Researcher: The target is a PilZ domain-containing protein: MKDYSEKRDFHRMQVNSEIKITDSNGETFTGVCRDLSAAGMQLYVERAIAVGEELQTVLHPSSDQFPPLETVCEVVRCEPEGEGFLLGANISEVTR

The starting minibinder is: SFDNGKYSFLPYQHPAPPDLAYLLVVVKEKGRKVLIVAVSYDKKTEEYSFDAANVGGKPVNVDEKDIKKAIDEGIAKVKQQ

Predicted complex (target, then binder):
């Protein structure tokens, strides 16, 4: 029996690609997935999103041999960066 | 993807720099995500590394041999491109 949840530092894969985001009101917009780890994502968006808000995301694969990654995640951090905001989001479910 | 009778292992690929491949292996039990495995594969050295995170903070009984098998299958699909 292994408990991977005790790990605090996860390797972040530097994705730097567009990601489709749907907010808790059902509004869809495009952001940038800066990085992705086993636990979550760092997302760059053009507007602030409240900590605790649930997002749905769709990240498209490099190859059509793989399905898109669709997640439900929770915003745990929102900080200004440049003209936008850098979000930390924890993955709570993979829906596809 | 494959199923070992208790868990299913579902690979996803994400954009990566040209010399790397990024994969995510989602492990499910009865349709629910129990583990996410993040994989970085180096195309030049043909070596990979991975991290894993439990969903919901609960321990899982997933054999690392099966995790590595799922990673190998995902890498094979990447190489077919």
């Amino acid at each position: 029996m292994k408990d991977y949840s005790e790990k605090r530092d996860f390797h972040r894969m530097q994705v730097n690609s567009e990601i489709k985001i749907t907010d808790s009101n059902g509004e869809t917009f495009t952001g940038v997935c800066r990085d992705l780890s086993a636990a979550g994502m760092q997302l760059y968006v053009e507007r602030a999103i409240a900590v605790g808000e649930e997002l749905q995301t769709v990240l498209h694969p490099s190859s059509d041999q793989f399905p898109p990654l669709e997640t439900v995640c929770e915003v745990v951090r929102c900080e200004p960066e440049g003209e936008g905001f850098l979000l930390g989001a924890n993955i709570s479910e993979v829906t596809r | 993807s494959f199923d070992n009778g208790k868990y299913s292992f579902l690979p996803y690929q994400h954009p990566a720099p040209p010399d790397l491949a990024y994969l995510l292996v989602v492990v499910k039990e009865k349709g629910r995500k129990v583990l996410i495995v993040a994989v970085s594969y180096d195309k030049k050295t043909e070596e990979y590394s991975f991290d894993a995170a439990n969903v919901g903070g609960k321990p899982v009984n997933v054999d690392e041999k099966d995790i590595k098998k799922a990673i190998d299958e995902g890498i094979a699909k990447v190489k077919q491109q």

Modeller: The structures are computed rather than measured, so every effect on binding is a prediction.

Researcher: The first round is P15V, at a binder loop proline touching target Val15 and Ser17. Does it raise predicted binding?

Modeller: It doesn't; predicted binding is flat. Valine meets target Ser62 instead, with a backbone hydrogen bond, apparently an even trade. The starting design remains the current lead.

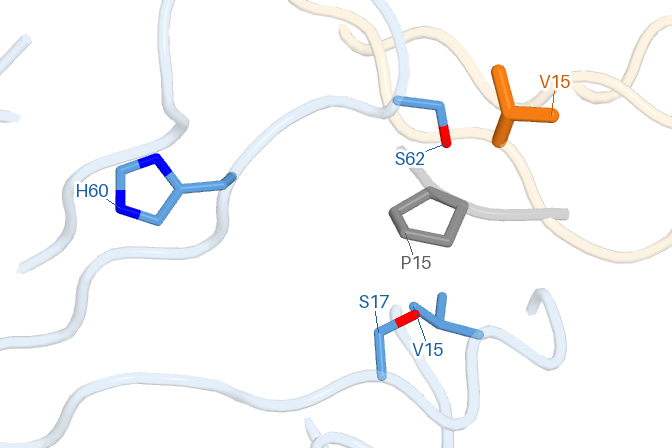
P15V with target Val15, Ser17, His60 and Ser62; the old side chain is gray, the new one orange and target residues blue. Each close-up shows one of several predicted models, with close polar atoms joined by dashes; the discussion ignores those that don't recur across predictions.

Researcher: Binder Asn54, in strand 4, hydrogen-bonds to the backbone of target Tyr4 and Ser5. Does N54V leave binding intact?

Modeller: No, it impairs predicted binding. Valine lies against target Tyr4, Ser5 and Glu6, but its side chain cannot form hydrogen bonds, which probably explains the loss. Asn54 stays.

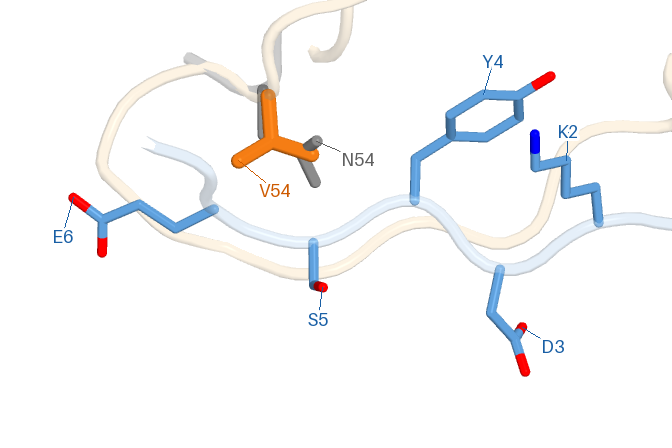
N54V beside target Lys2 through Glu6.

Researcher: On the same strand, Ala52 touches target Tyr4. Does A52W hurt or help?

Modeller: It hurts in the prediction, so Ala52 stays. Tryptophan keeps target Tyr4 and reaches Ser5 and Lys7. The added contacts don't explain the drop, though the large ring may be hard to accommodate.

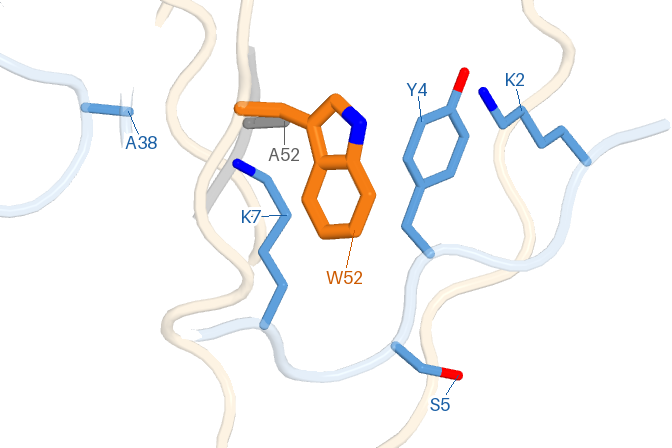
A52W with target Tyr4, Ser5 and Lys7.

Researcher: Binder Ser40, in strand 3, only grazes target His11. After S40D, is binding more or less avid?

Modeller: More avid, the prediction suggests. Aspartate rests against His11 and hydrogen-bonds to it, probably because its carboxylate reaches farther than serine's hydroxyl. S40D joins the current lead.

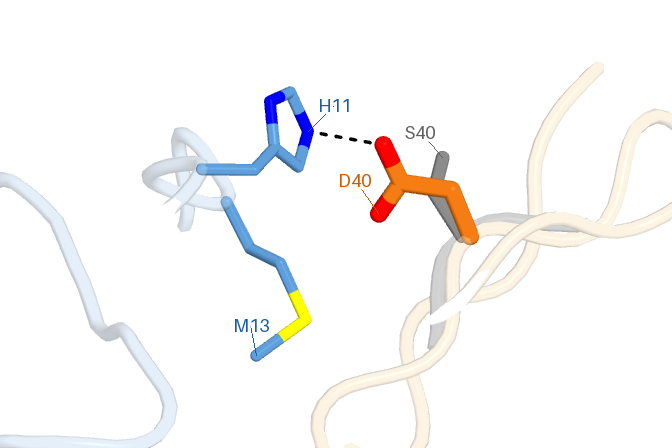
S40D with target His11 and Met13.

Researcher: Binder Tyr12, in strand 1, contacts target Pro67, Pro68, Leu69, Val94 and Arg96, and hydrogen-bonds to the Arg96 backbone. Does Y12Q raise binding?

Modeller: It doesn't; computed binding is level, and Tyr12 stays. Glutamine touches only target Phe66 and Leu69, but binder Gln13 and His14 gain hydrogen bonds to the backbone of target Ser62 and His60, which may compensate.

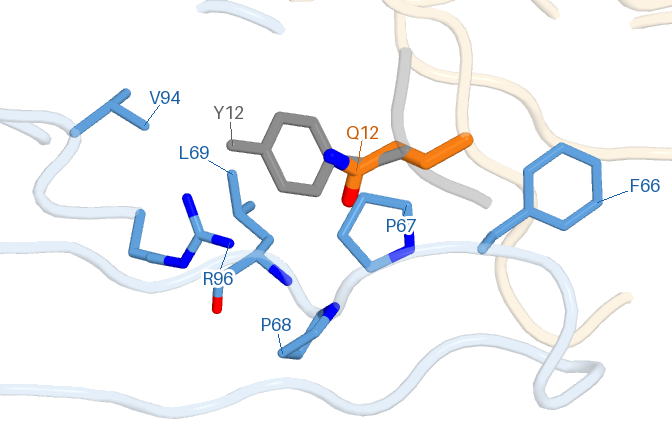
Y12Q with target Phe66 through Leu69, Val94 and Arg96.

Researcher: Binder Leu23, in strand 2, touches target Phe66, while Ala53, in strand 4, meets target Phe10 and Ala38. Does L23V/A53L leave binding intact?

Modeller: No, predicted binding falls sharply, and neither substitution is kept. Val23 loses target Phe66 and only brushes Met13, while Leu53 contacts target Phe10, Ala38 and Ala39. Lost hydrophobic contact or crowding around the larger leucine could be responsible; the pair doesn't separate them.

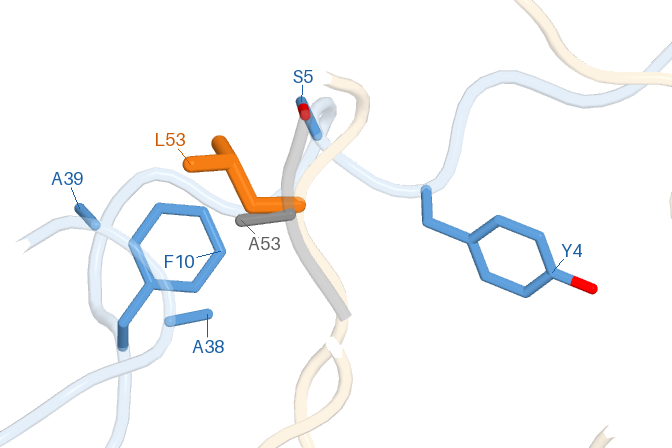
A53L with target Phe10, Ala38 and Ala39.

Researcher: Lys77, in the binder's helix, lies against target Gln65 and Phe66 and hydrogen-bonds to the Gln65 backbone. Does K77I hurt or help?

Modeller: Neither, as modelled. Isoleucine touches both residues without the hydrogen bond, suggesting that nonpolar contact is enough here. The current lead keeps Lys77.

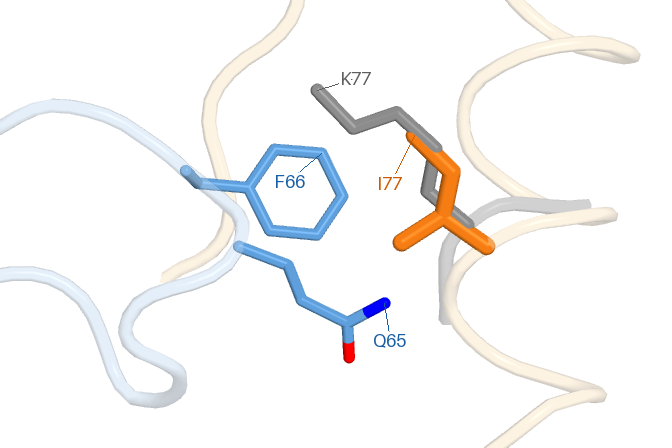
K77I with target Gln65 and Phe66.

Researcher: Binder Gln13, in strand 1, hydrogen-bonds to target Ser62 and touches Phe66. After Q13R, is binding more or less avid?

Modeller: Less avid, by the prediction. Arginine only skims Ser62, and binder Val78 also loses target Phe66. The shorter, neutral glutamine probably fits this target loop better, and it stays.

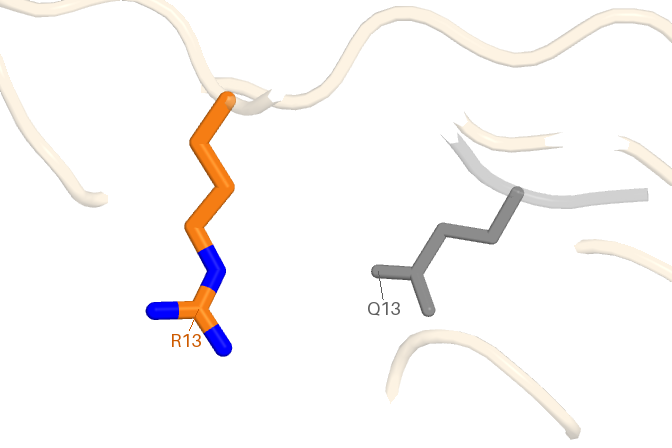
Q13R with the old binder laid onto the new pose and no target residue close enough to draw.

Researcher: Binder Lys33, in strand 3, touches target Glu93 and hydrogen-bonds to it through its own backbone. Does K33T raise binding?

Modeller: It does, in the prediction. Threonine keeps that bond and adds hydrogen bonds to target Glu93 and the Val94 backbone, while binder Val55 gains contact with target Ser92. A hydroxyl held near the backbone seems to suit this target strand better than a long, flexible cation. K33T joins the current lead.

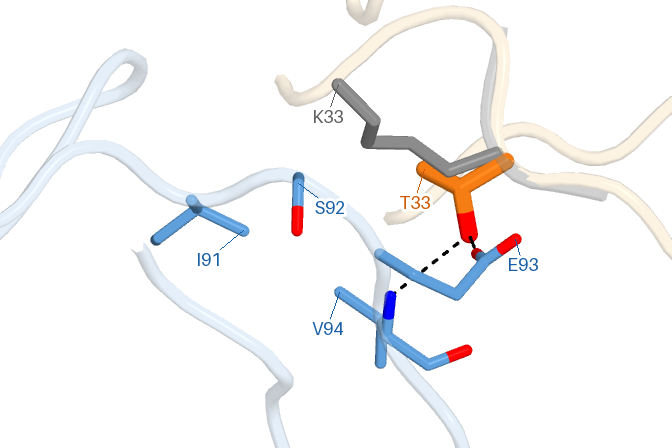
K33T beside target Ile91 through Val94.

Researcher: Binder Pro11, in strand 1, touches target Phe66, while Lys58, in a binder loop, has no lasting target contact. Does P11I/K58R leave binding intact?

Modeller: Yes, predicted binding is essentially untouched. Isoleucine offers Phe66 another nonpolar surface and Arg58 finds no steady partner, which may be why little changes. Neither is carried forward.

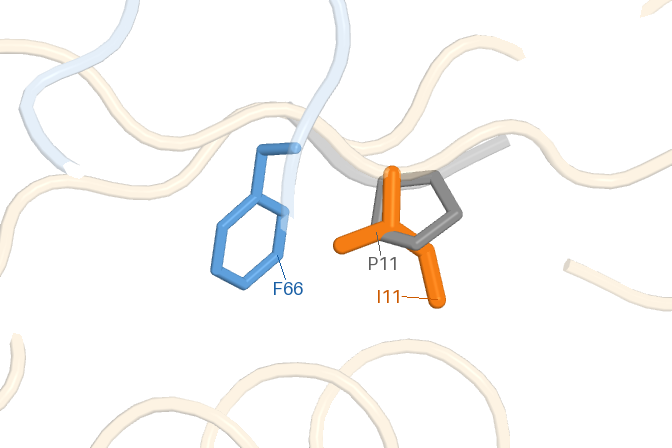
P11I with target Phe66.

Researcher: Binder Ile36, in strand 3, sits against target Ala38 and Ile91, and helix residue Val78 meets target Phe66. Does I36Y/V78M hurt or help?

Modeller: It hurts predicted binding greatly, and both are dropped. Each keeps its partners and Tyr36 adds target Val94, but binder Thr33 loses its bond to Val94, and binder Leu24 and Ala53 lose target Leu36 and Ala39, respectively. Extra bulk may disturb the surrounding fit, though neither substitution can be blamed alone.

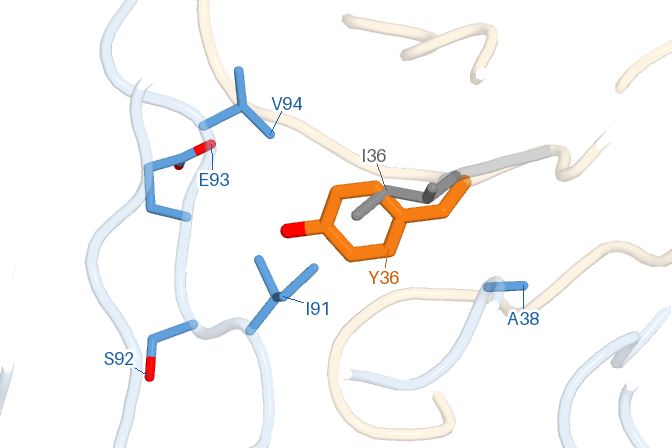
I36Y with target Ala38, Ile91 and Val94.

Researcher: V78A shortens that same helix valine beside target Phe66. Is binding then more or less avid?

Modeller: Apparently neither; predicted binding looks unchanged. Alanine still reaches Phe66, so valine's branches seem dispensable. The current lead keeps Val78.

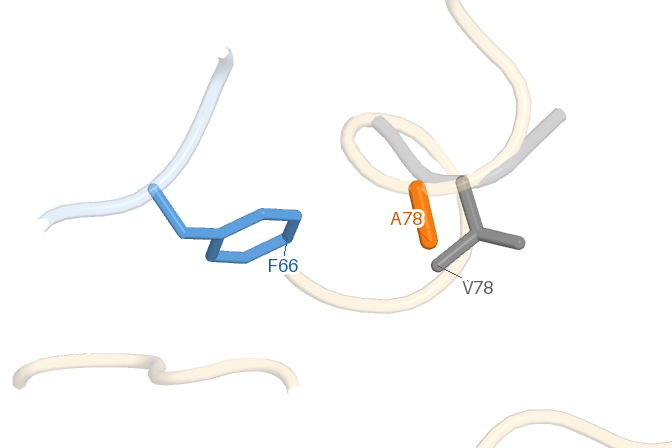
V78A with target Phe66.

Researcher: Binder His14, in strand 1, contacts target Val15, Leu36, Leu59 and Leu69, while Phe50, in strand 4, has no stable target contact. Does H14L/F50R raise binding?

Modeller: It does, as computed, and both enter the current lead. Leu14 touches target Val15, Leu36 and Leu69, a hydrophobic patch that plausibly prefers leucine to polar histidine. Arg50 has no steady target partner, but elsewhere binder Pro15 reaches target Leu59 and binder Glu64 hydrogen-bonds to target Tyr4. The credit belongs to the pair.

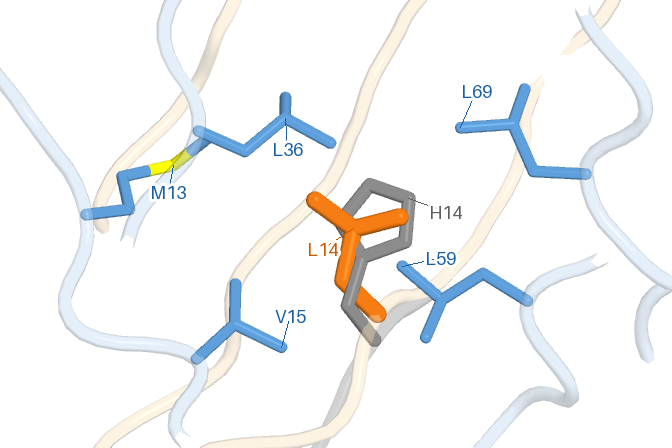
H14L with target Val15, Leu36, Leu59 and Leu69.

Researcher: Binder Ala52 touches target Tyr4, and helix residue Glu64 forms a salt bridge with target Lys2 and a hydrogen bond with Tyr4. Does A52S/E64D leave binding intact?

Modeller: Yes, modelled binding is about the same, and neither is kept. Ser52 only grazes target Phe10 and Ala38, and the shorter Asp64 loses both partners. The contacts don't explain why this costs so little.

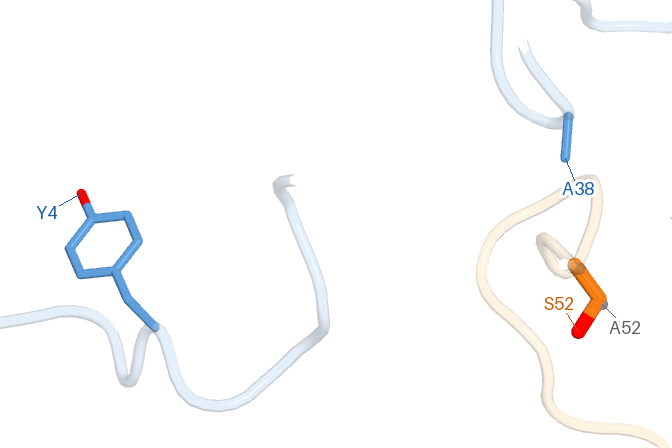
A52S with target Tyr4 and Ala38.

Researcher: Binder Val39, in strand 3, brushes target Met13, and loop residue Asn61 touches target Met1. Does V39W/N61M hurt or help?

Modeller: It hurts in the prediction, so both are left out. Trp39 still hardly meets Met13, while Met61 spreads over target Met1, Lys2 and Asp3. Binder Pro11, Leu14 and Asn54 lose target Phe66, Leu69 and Asp3, respectively, suggesting a shifted fit that either substitution could cause.

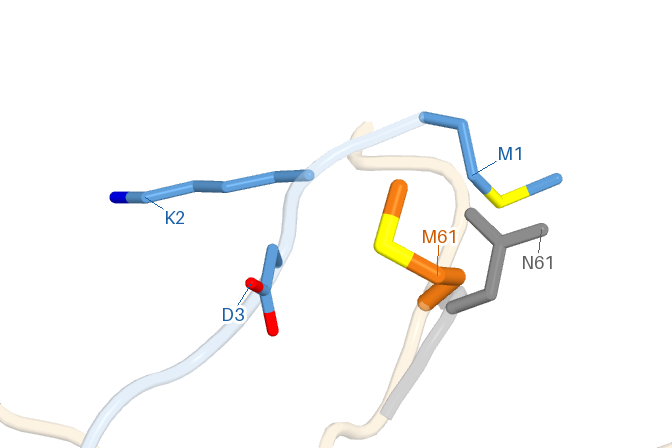
N61M with target Met1, Lys2 and Asp3.

Researcher: Val62, in a binder loop, makes only glancing contact with target Tyr4. After V62A, is binding more or less avid?

Modeller: Apparently neither; computed binding holds steady. Alanine has no lasting target contact, consistent with a peripheral position, although binder Asn54 loses its hydrogen bonds with target Ser5. Val62 stays.

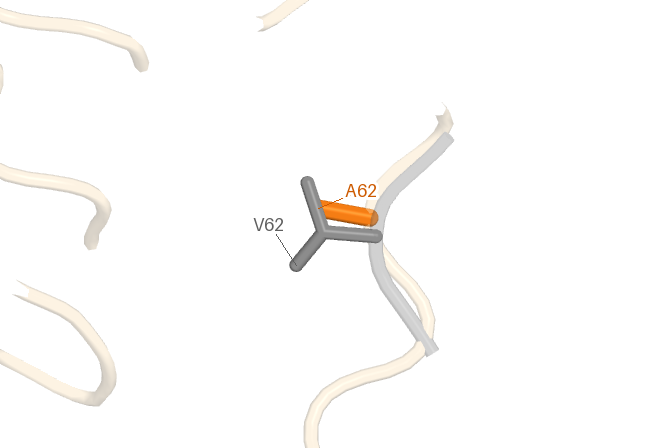
V62A, with no target residue close enough to draw.

Researcher: Which design ranks best overall?

Modeller: The one carrying H14L/K33T/S40D/F50R. It is predicted to bind far better than the start, with a confidently modelled interface: SFDNGKYSFLPYQLPAPPDLAYLLVVVKEKGRTVLIVAVDYDKKTEEYSRDAANVGGKPVNVDEKDIKKAIDEGIAKVKQQ

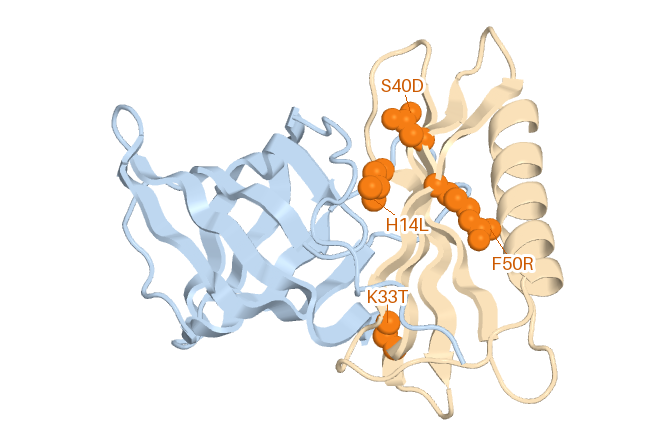
The final complex, with the target pale blue, the binder pale orange and side chains that differ from the start as orange spheres.

Researcher: What does this target want from a binder?

Modeller: The predictions favor a closely fitted hydrophobic center. Binder Leu14 and Leu24 meet target Leu36 and Leu69, binder Leu23 meets target Phe66, and binder Ile36 and Ala53 both rest on target Ala38.

Around it, they favor polar side chains of the right reach: aspartate at binder position 40 for target His11, threonine at 33 for target Glu93 and Val94, asparagine at 54 for the target backbone around Tyr4, and glutamine at 13 by the target's Ser62 loop. Binder positions 11, 12, 62 and 77 appear more forgiving, and 78 accepts alanine.

They disfavor valine at 54, arginine at 13 and tryptophan at 52, along with the pairs L23V/A53L, I36Y/V78M and V39W/N61M. Avoid adding bulk merely to touch more of the target, since several variants that do so are predicted to bind less well.